# Shaping a minibinder for a bacterial DUF4145 protein

A tyrosine stands out from a short strand of this target, a bacterial DUF4145 domain-containing protein. Beside that strand lies a largely hydrophobic helical surface. The 65-residue starting minibinder pairs its first strand with the target's strand and lays its first helix across that surface.

Target sequence: MLKLVQKYRNEAEICLNSKAYFAGLVSTRAALETILMARFLLELFDWSEKDLKKYNITITDDNEIYLSRIPNLKTLIDETYKAKLITKTGYNAAHRIREWGNKIHSVKVTNMKRLPNISSRNLNARLKDLDLVIDQLLKTI

Starting binder: SERRRQRRREVLAIVHAIEAAGNPDRAKLRRDGDTVTVTVTNDDDDDPEVSVYEYTNAELDEMAQ

The predicted pose of the binder on its target:
């Protein structure tokens, strides 16, 4: 397993135990992004030209690899599910992590009157969602 | 096989660089012998922010453990 995924997962656990729930959600989302990106690109060299073009990837004759537009988290989740690498339950878990991350990211700085109330229960639930997705993905490699 | 191991290294290098830079818009990977270089770019309105990450095969193998 990638050490970077382990690092983000561990940071989220520390955040849970320290009541730093916003930071915990950020780390949880980072762990998810990391493992999905790794799994997505793992088979990069076996992709058709159509799929490479679809995802804005070029592999040149002199072994350079270009990602001209890095896929966002929504795309990573959707494509991972289409490829049957996670179940519907894993797909729903991954989108819950994304949506909770969106709640704390999209308007927090510009709408500073109130931050959303994030509890230990909310963060713990997202960590369980993360572990489900990681477990499913590791079984496919 | 050495080819599969090399491909894994290149994937890990791209992933690590993307996450280290935060939310970059695009990435480029080049291999030069034992060294993998990943350049990531955040396309800011005024001046794109470019970051360069360099990895050896040994560093990438350590990441895979």
């Amino acid at each position: 397993m990638l050490k970077l995924v382990q690092k983000y997962r561990n940071e989220a656990e520390i955040c849970l135990n320290s009541k730093a729930y916003f930071a915990g959600l950020v780390s949880t989302r980072a762990a998810l992004e990391t493992i999905l990106m790794a799994r997505f690109l793992l088979e990069l060299f076996d992709w058709s030209e159509k799929d490479l073009k679809k995802y804005n990837i070029t592999i040149t004759d002199d072994n350079e690899i270009y990602l001209s537009r890095i896929p966002n988290l929504k795309t990573l989740i959707d494509e991972t599910y289409k490829a049957k690498l996670i179940t519907k339950t894993g797909y729903n878990a991954a989108h819950r992590i994304r949506e909770w991350g969106n709640k704390i990211h999209s308007v927090k700085v510009t709408n500073m009157k109130r931050l959303p109330n994030i509890s230990s229960r909310n963060l713990n639930a997202r960590l369980k969602d993360l572990d489900l997705v990681i477990d499913q993905l590791l079984k496919t490699i | 096989s050495e080819r599969r191991r090399q491909r894994r290294r290149e994937v890990l290098a791209i992933v690590h660089a993307i996450e280290a830079a935060g939310n970059p818009d695009r990435a480029k990977l080049r291999r030069d012998g034992d060294t993998v270089t990943v350049t990531v770019t955040n396309d800011d309105d005024d001046d794109p922010e470019v970051s360069v990450y360099e990895y050896t095969n040994a560093e990438l193998d350590e990441m895979a453990q």

All structures and binding effects described here come from computation, not from laboratory measurement. Each mutant is built from the best design so far and compared with it. Swaps are always in the binder.

## I18V, E19M and E62D

What do these swaps do to the starting design? The mutant is expected to be a stronger binder and becomes the best design so far. In the first helix, E19 sat near the target's like-charged E33. Methionine removes that pairing and adds contacts with the target's Y8 and A30, a likely source of the gain. The binder's V18 and D62 keep their predecessors' contacts.

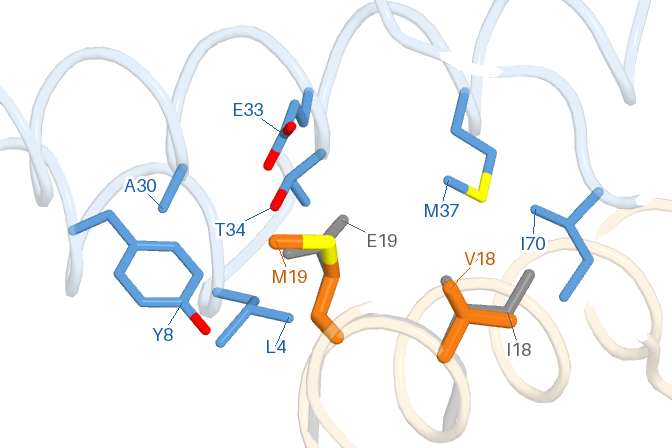
E19M and I18V beside the target's Y8, E33, M37 and I70, with old side chains gray, new ones orange and target residues blue. Only one of the repeated predictions is pictured each time, with dashes for its possible hydrogen bonds; the text goes by what most predictions agree on, which may be fewer bonds.

## K28R, L29F and R31E

How does the pairing strand take these swaps? They are predicted to be very harmful. R28 gains a salt bridge to the target's E64, and F29 still meets the target's I65, but position 31 loses its backbone hydrogen bond to the target's N63. The end of the pairing may be loosening.

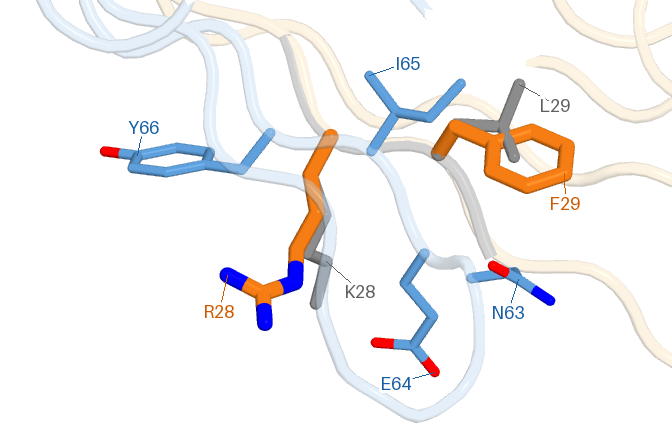
L29F and K28R beside the target's E64, I65 and Y66.

## R4L, V11A and N57D

What happens when V11 shrinks while two other helical positions change? The combination is predicted to be harmless but no improvement, and is not kept. Valine touched the target's A38, L41, L42 and F45, whereas alanine reaches only L41, so those contacts seem dispensable. Binder positions 4 and 57 make no lasting contact either way.

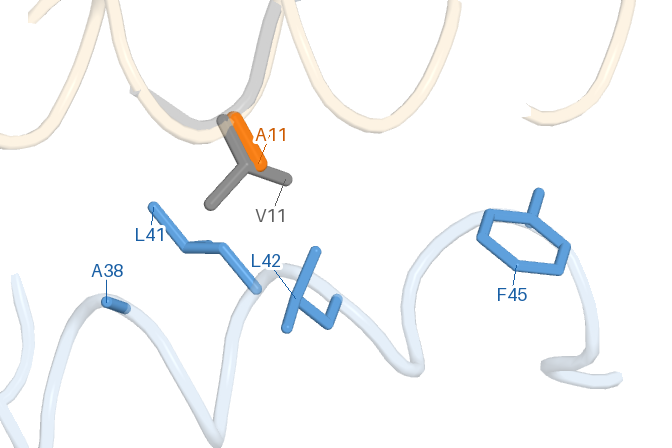
V11A beside the target's A38, L41, L42 and F45.

## R7Q, N23Y and K28L

What does a loop tyrosine bring, alongside two other swaps? A stronger binder is expected, and all three are carried forward. N23 only grazed the target's E33. Tyrosine lies against the target's E33, M37 and I70 and hydrogen-bonds to the backbone of P71, suiting a patch that is both greasy and polar. Q7 and L28 retain contact with the target's F45 and Y66, respectively.

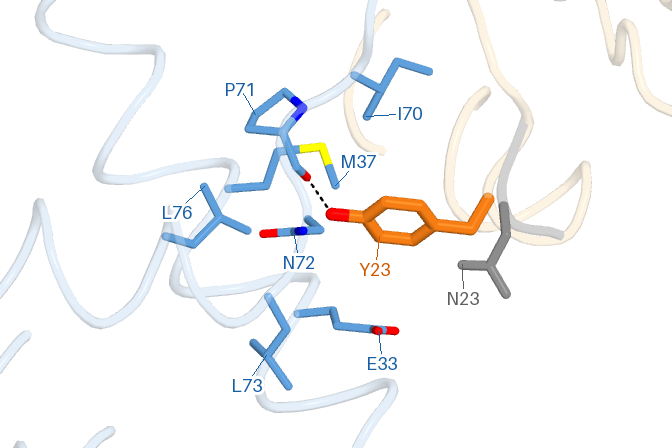
N23Y beside the target's E33, M37, I70 and P71.

## V18I, L28F and L29H

How do two strand rings fare with isoleucine back at 18? This mutant is expected to be a weaker binder. I18 keeps the same partners, while F28 and H29 both gain contact with the target's E64, which loses its salt bridge to the binder's R30. That loss may contribute, as may placing polar histidine against the target's I65.

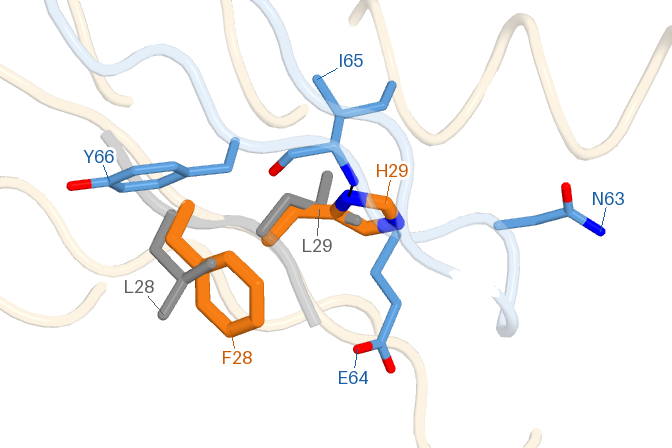
L29H and L28F beside the target's E64, I65 and Y66.

## Q7R, E10D and E49I

Does changing these charges matter? The set is predicted to be harmless, without gain, and is left behind. R7 leans on the target's F45 as glutamine did, D10 settles against the target's I65, and binder position 49 stays clear of the interface.

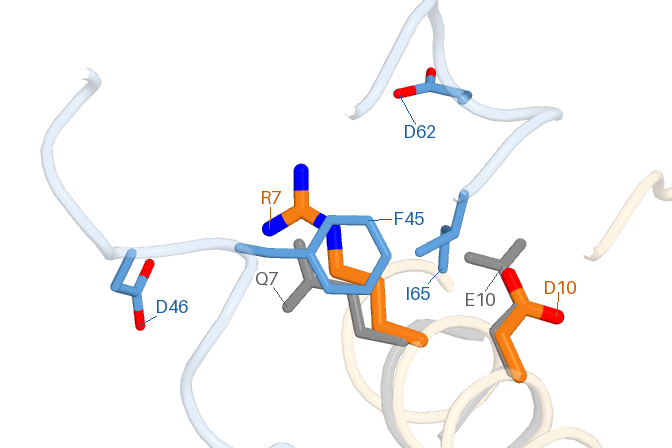
Q7R and E10D beside the target's F45 and I65.

## Q7I, A27W and Q65V

What follows from three more hydrophobic side chains? A much weaker binder is expected. I7 stays on the target's F45, and the terminal V65 gains contacts with the target's M1 and K3. In the strand, W27 spreads over the target's I65, L67 and I70, while the binder's I14 loses I65 and L67. The ring may be wedging the helix away.

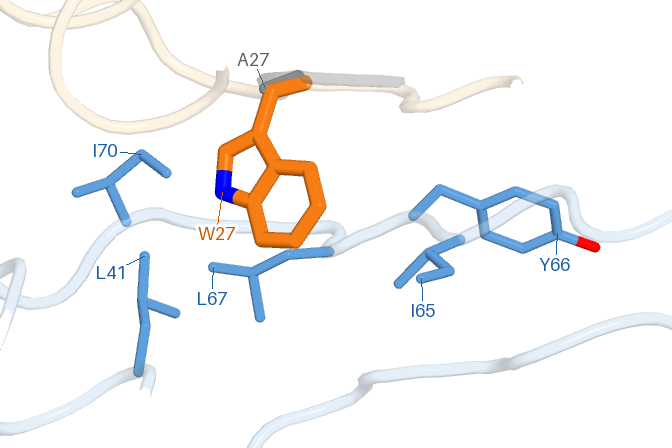
A27W beside the target's I65, L67 and I70.

## Q7R, Y23N and L28V

What if asparagine returns to the loop, with swaps at 7 and 28? The change is predicted to be harmful. N23 holds none of tyrosine's contacts, while R7 and V28 keep their partners. This supports a role for Y23, though the binder's R26 also loses its hold on the target's Y66.

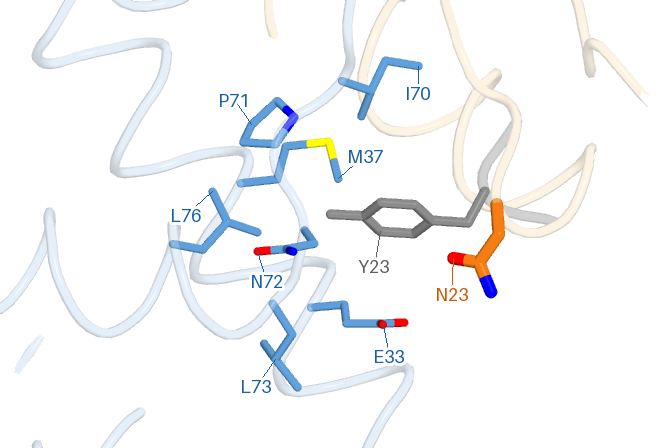
Y23N beside the target's E33, M37, I70 and P71.

## R8Q, V11M and D62E

How do these helix swaps compare? Predicted binding is about the same, so none is kept. Q8 lets go of the target's L42, M11 trades L42 for the target's A38, and E62 largely withdraws from the salt bridge to the target's K3. These contacts appear negotiable.

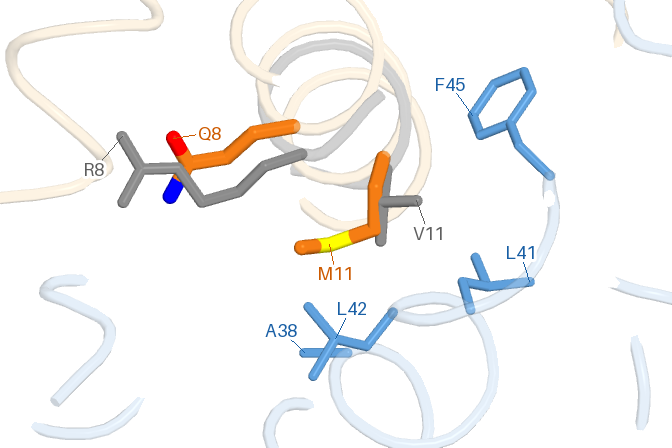
V11M and R8Q beside the target's A38, L41 and L42.

## A27P, R30H and R31M

What comes of remodelling the strand this way? The result is expected to be a far weaker binder. P27 keeps a backbone bond to the target's L67, but proline lacks an amide hydrogen and generally suits strand pairing poorly. H30 has only a hydrogen bond to the target's E64 in place of a salt bridge, and M31 loses the backbone bond to the target's N63. Any of these could contribute.

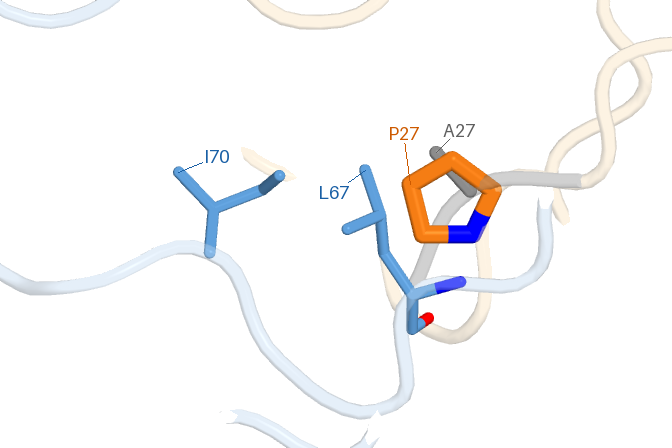
A27P beside the target's L67 and I70.

## I14W, R31K and D62E

How does tryptophan at 14 fare with two conservative swaps? Together they are predicted to be very harmful. W14 leaves the target's L67 and reaches L41 and L44, while the binder's L29 loses its side-chain contact with the target's I65, suggesting crowding between helix and strand. K31 preserves its backbone bond, and E62 exchanges the salt bridge to the target's K3 for a backbone bond.

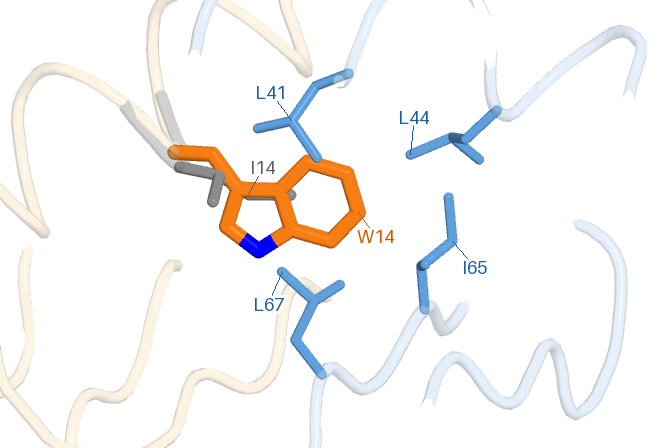
I14W beside the target's L41, L44, I65 and L67.

## Q7H, L12F and V15A

What happens when bulk shifts along the first helix? The shift is predicted to be harmless but no better, and is not adopted. A15 gives up the target's T34 and M37, while F12 moves from the target's M1 to L2 and A38, perhaps compensating. H7 still meets the target's F45.

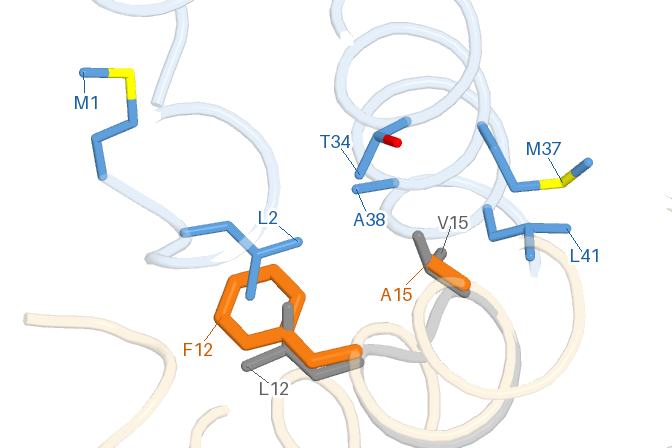
V15A and L12F beside the target's L2, T34, M37 and A38.

## V11Y, I14L and A64F

What do two helical aromatics and a leucine do? They are expected to make a weaker binder. Y11 adds a hydrogen bond to the backbone of the target's A38, L14 trades the target's I65 for L41, and F64 finds no lasting partner. The shape of residue 14 may matter, but the contacts do not settle the cause.

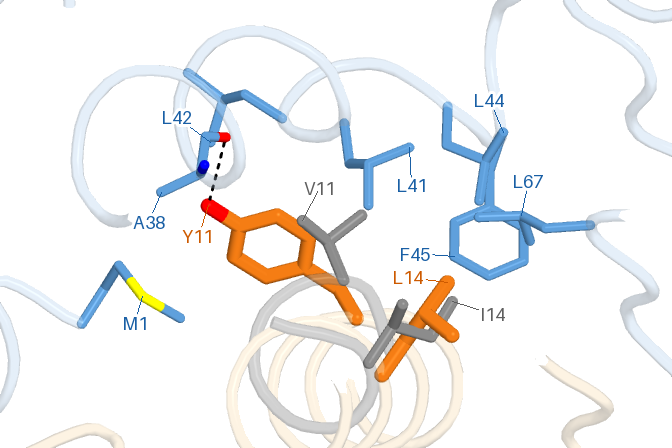
V11Y and I14L beside the target's A38, L41, L42 and L67.

## V15N, A27K and D62E

How does the interface respond to these polar residues? The predicted harm is severe, and no reliable binding arrangement emerges, so new contacts cannot be read. V15 had rested on the target's T34, M37 and A38, and A27 paired with the target's L67. An amide and a charge plausibly fit badly in such hydrophobic surroundings.

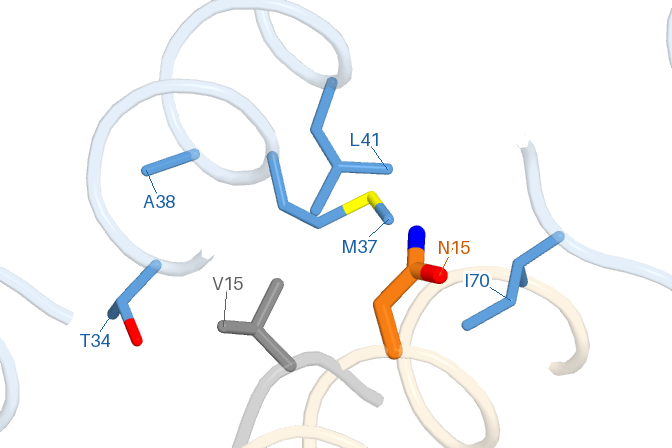
V15N beside the target's T34, M37 and A38.

## L12A, A27R and L28F

What about a smaller helix residue and two larger strand residues? This mutant is expected to be a much weaker binder. All three new side chains only skim the target, and position 27 loses its backbone bond to the target's L67. Every replacement of A27 has come in a mutant that fared far worse, suggesting little room there, although none was tested alone.

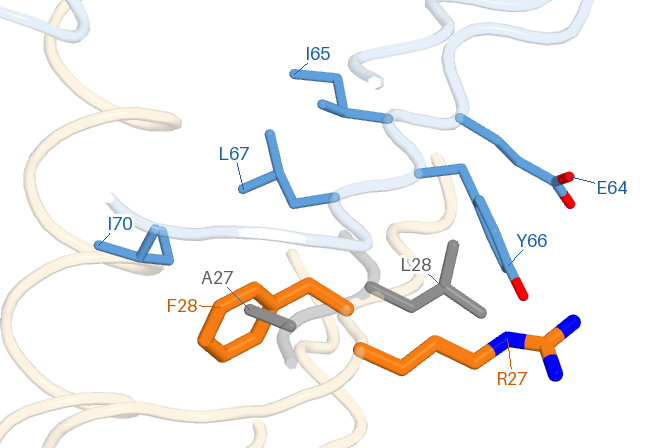
A27R and L28F beside the target's I65, Y66 and L67.

## Q7R, R9N and T41I

Do these swaps move the prediction? They are predicted to be harmless, with no benefit, and are not kept. R7 again rests on the target's F45, and binder positions 9 and 41 make no steady contact before or after.

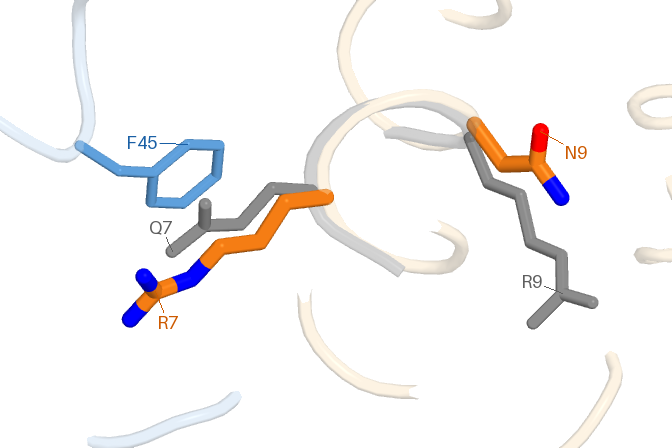
Q7R and R9N, with the target's F45.

## The resulting design

The best design overall carries R7Q, I18V, E19M, N23Y, K28L and E62D. It is expected to be a stronger binder than the start, and its interface is confidently predicted.

Final binder: SERRRQQRREVLAIVHAVMAAGYPDRALLRRDGDTVTVTVTNDDDDDPEVSVYEYTNAELDDMAQ

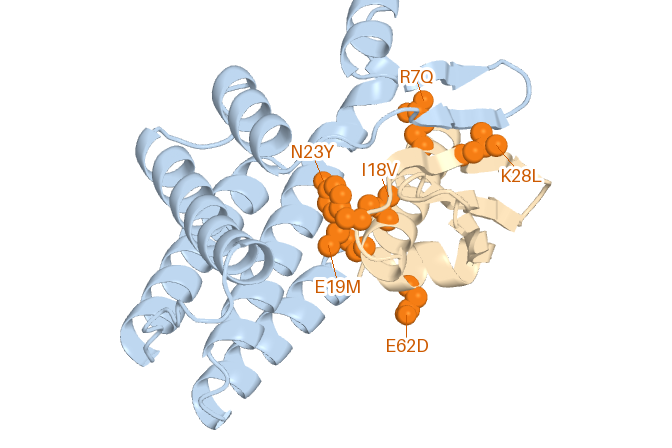
The whole final complex, with the target pale blue, the binder pale orange and side chains that differ from the start as orange spheres.

## What this target wants

The predictions favor an unbroken strand pairing, with the backbones of binder residues 25, 27, 29 and 31 bonded to the target's I70, L67, I65 and N63. Along that strand they favor small A27, leucines at 28 and 29 against the target's Y66 and I65, and arginines at 30 and 31, the former bridging to the target's E64.

On the helical surface, they favor compact hydrophobic binder residues at 14, 15 and 18, uncharged M19 near the target's E33, and Y23 over the target's M37 and I70. Binder positions 7, 11 and 62 appear more forgiving.

Because swaps came in groups, individual roles remain inferences. Still, the predictions argue against bulk, charge or proline at 27, rings at 14, 28 and 29, asparagine at 15, and an acid at 19.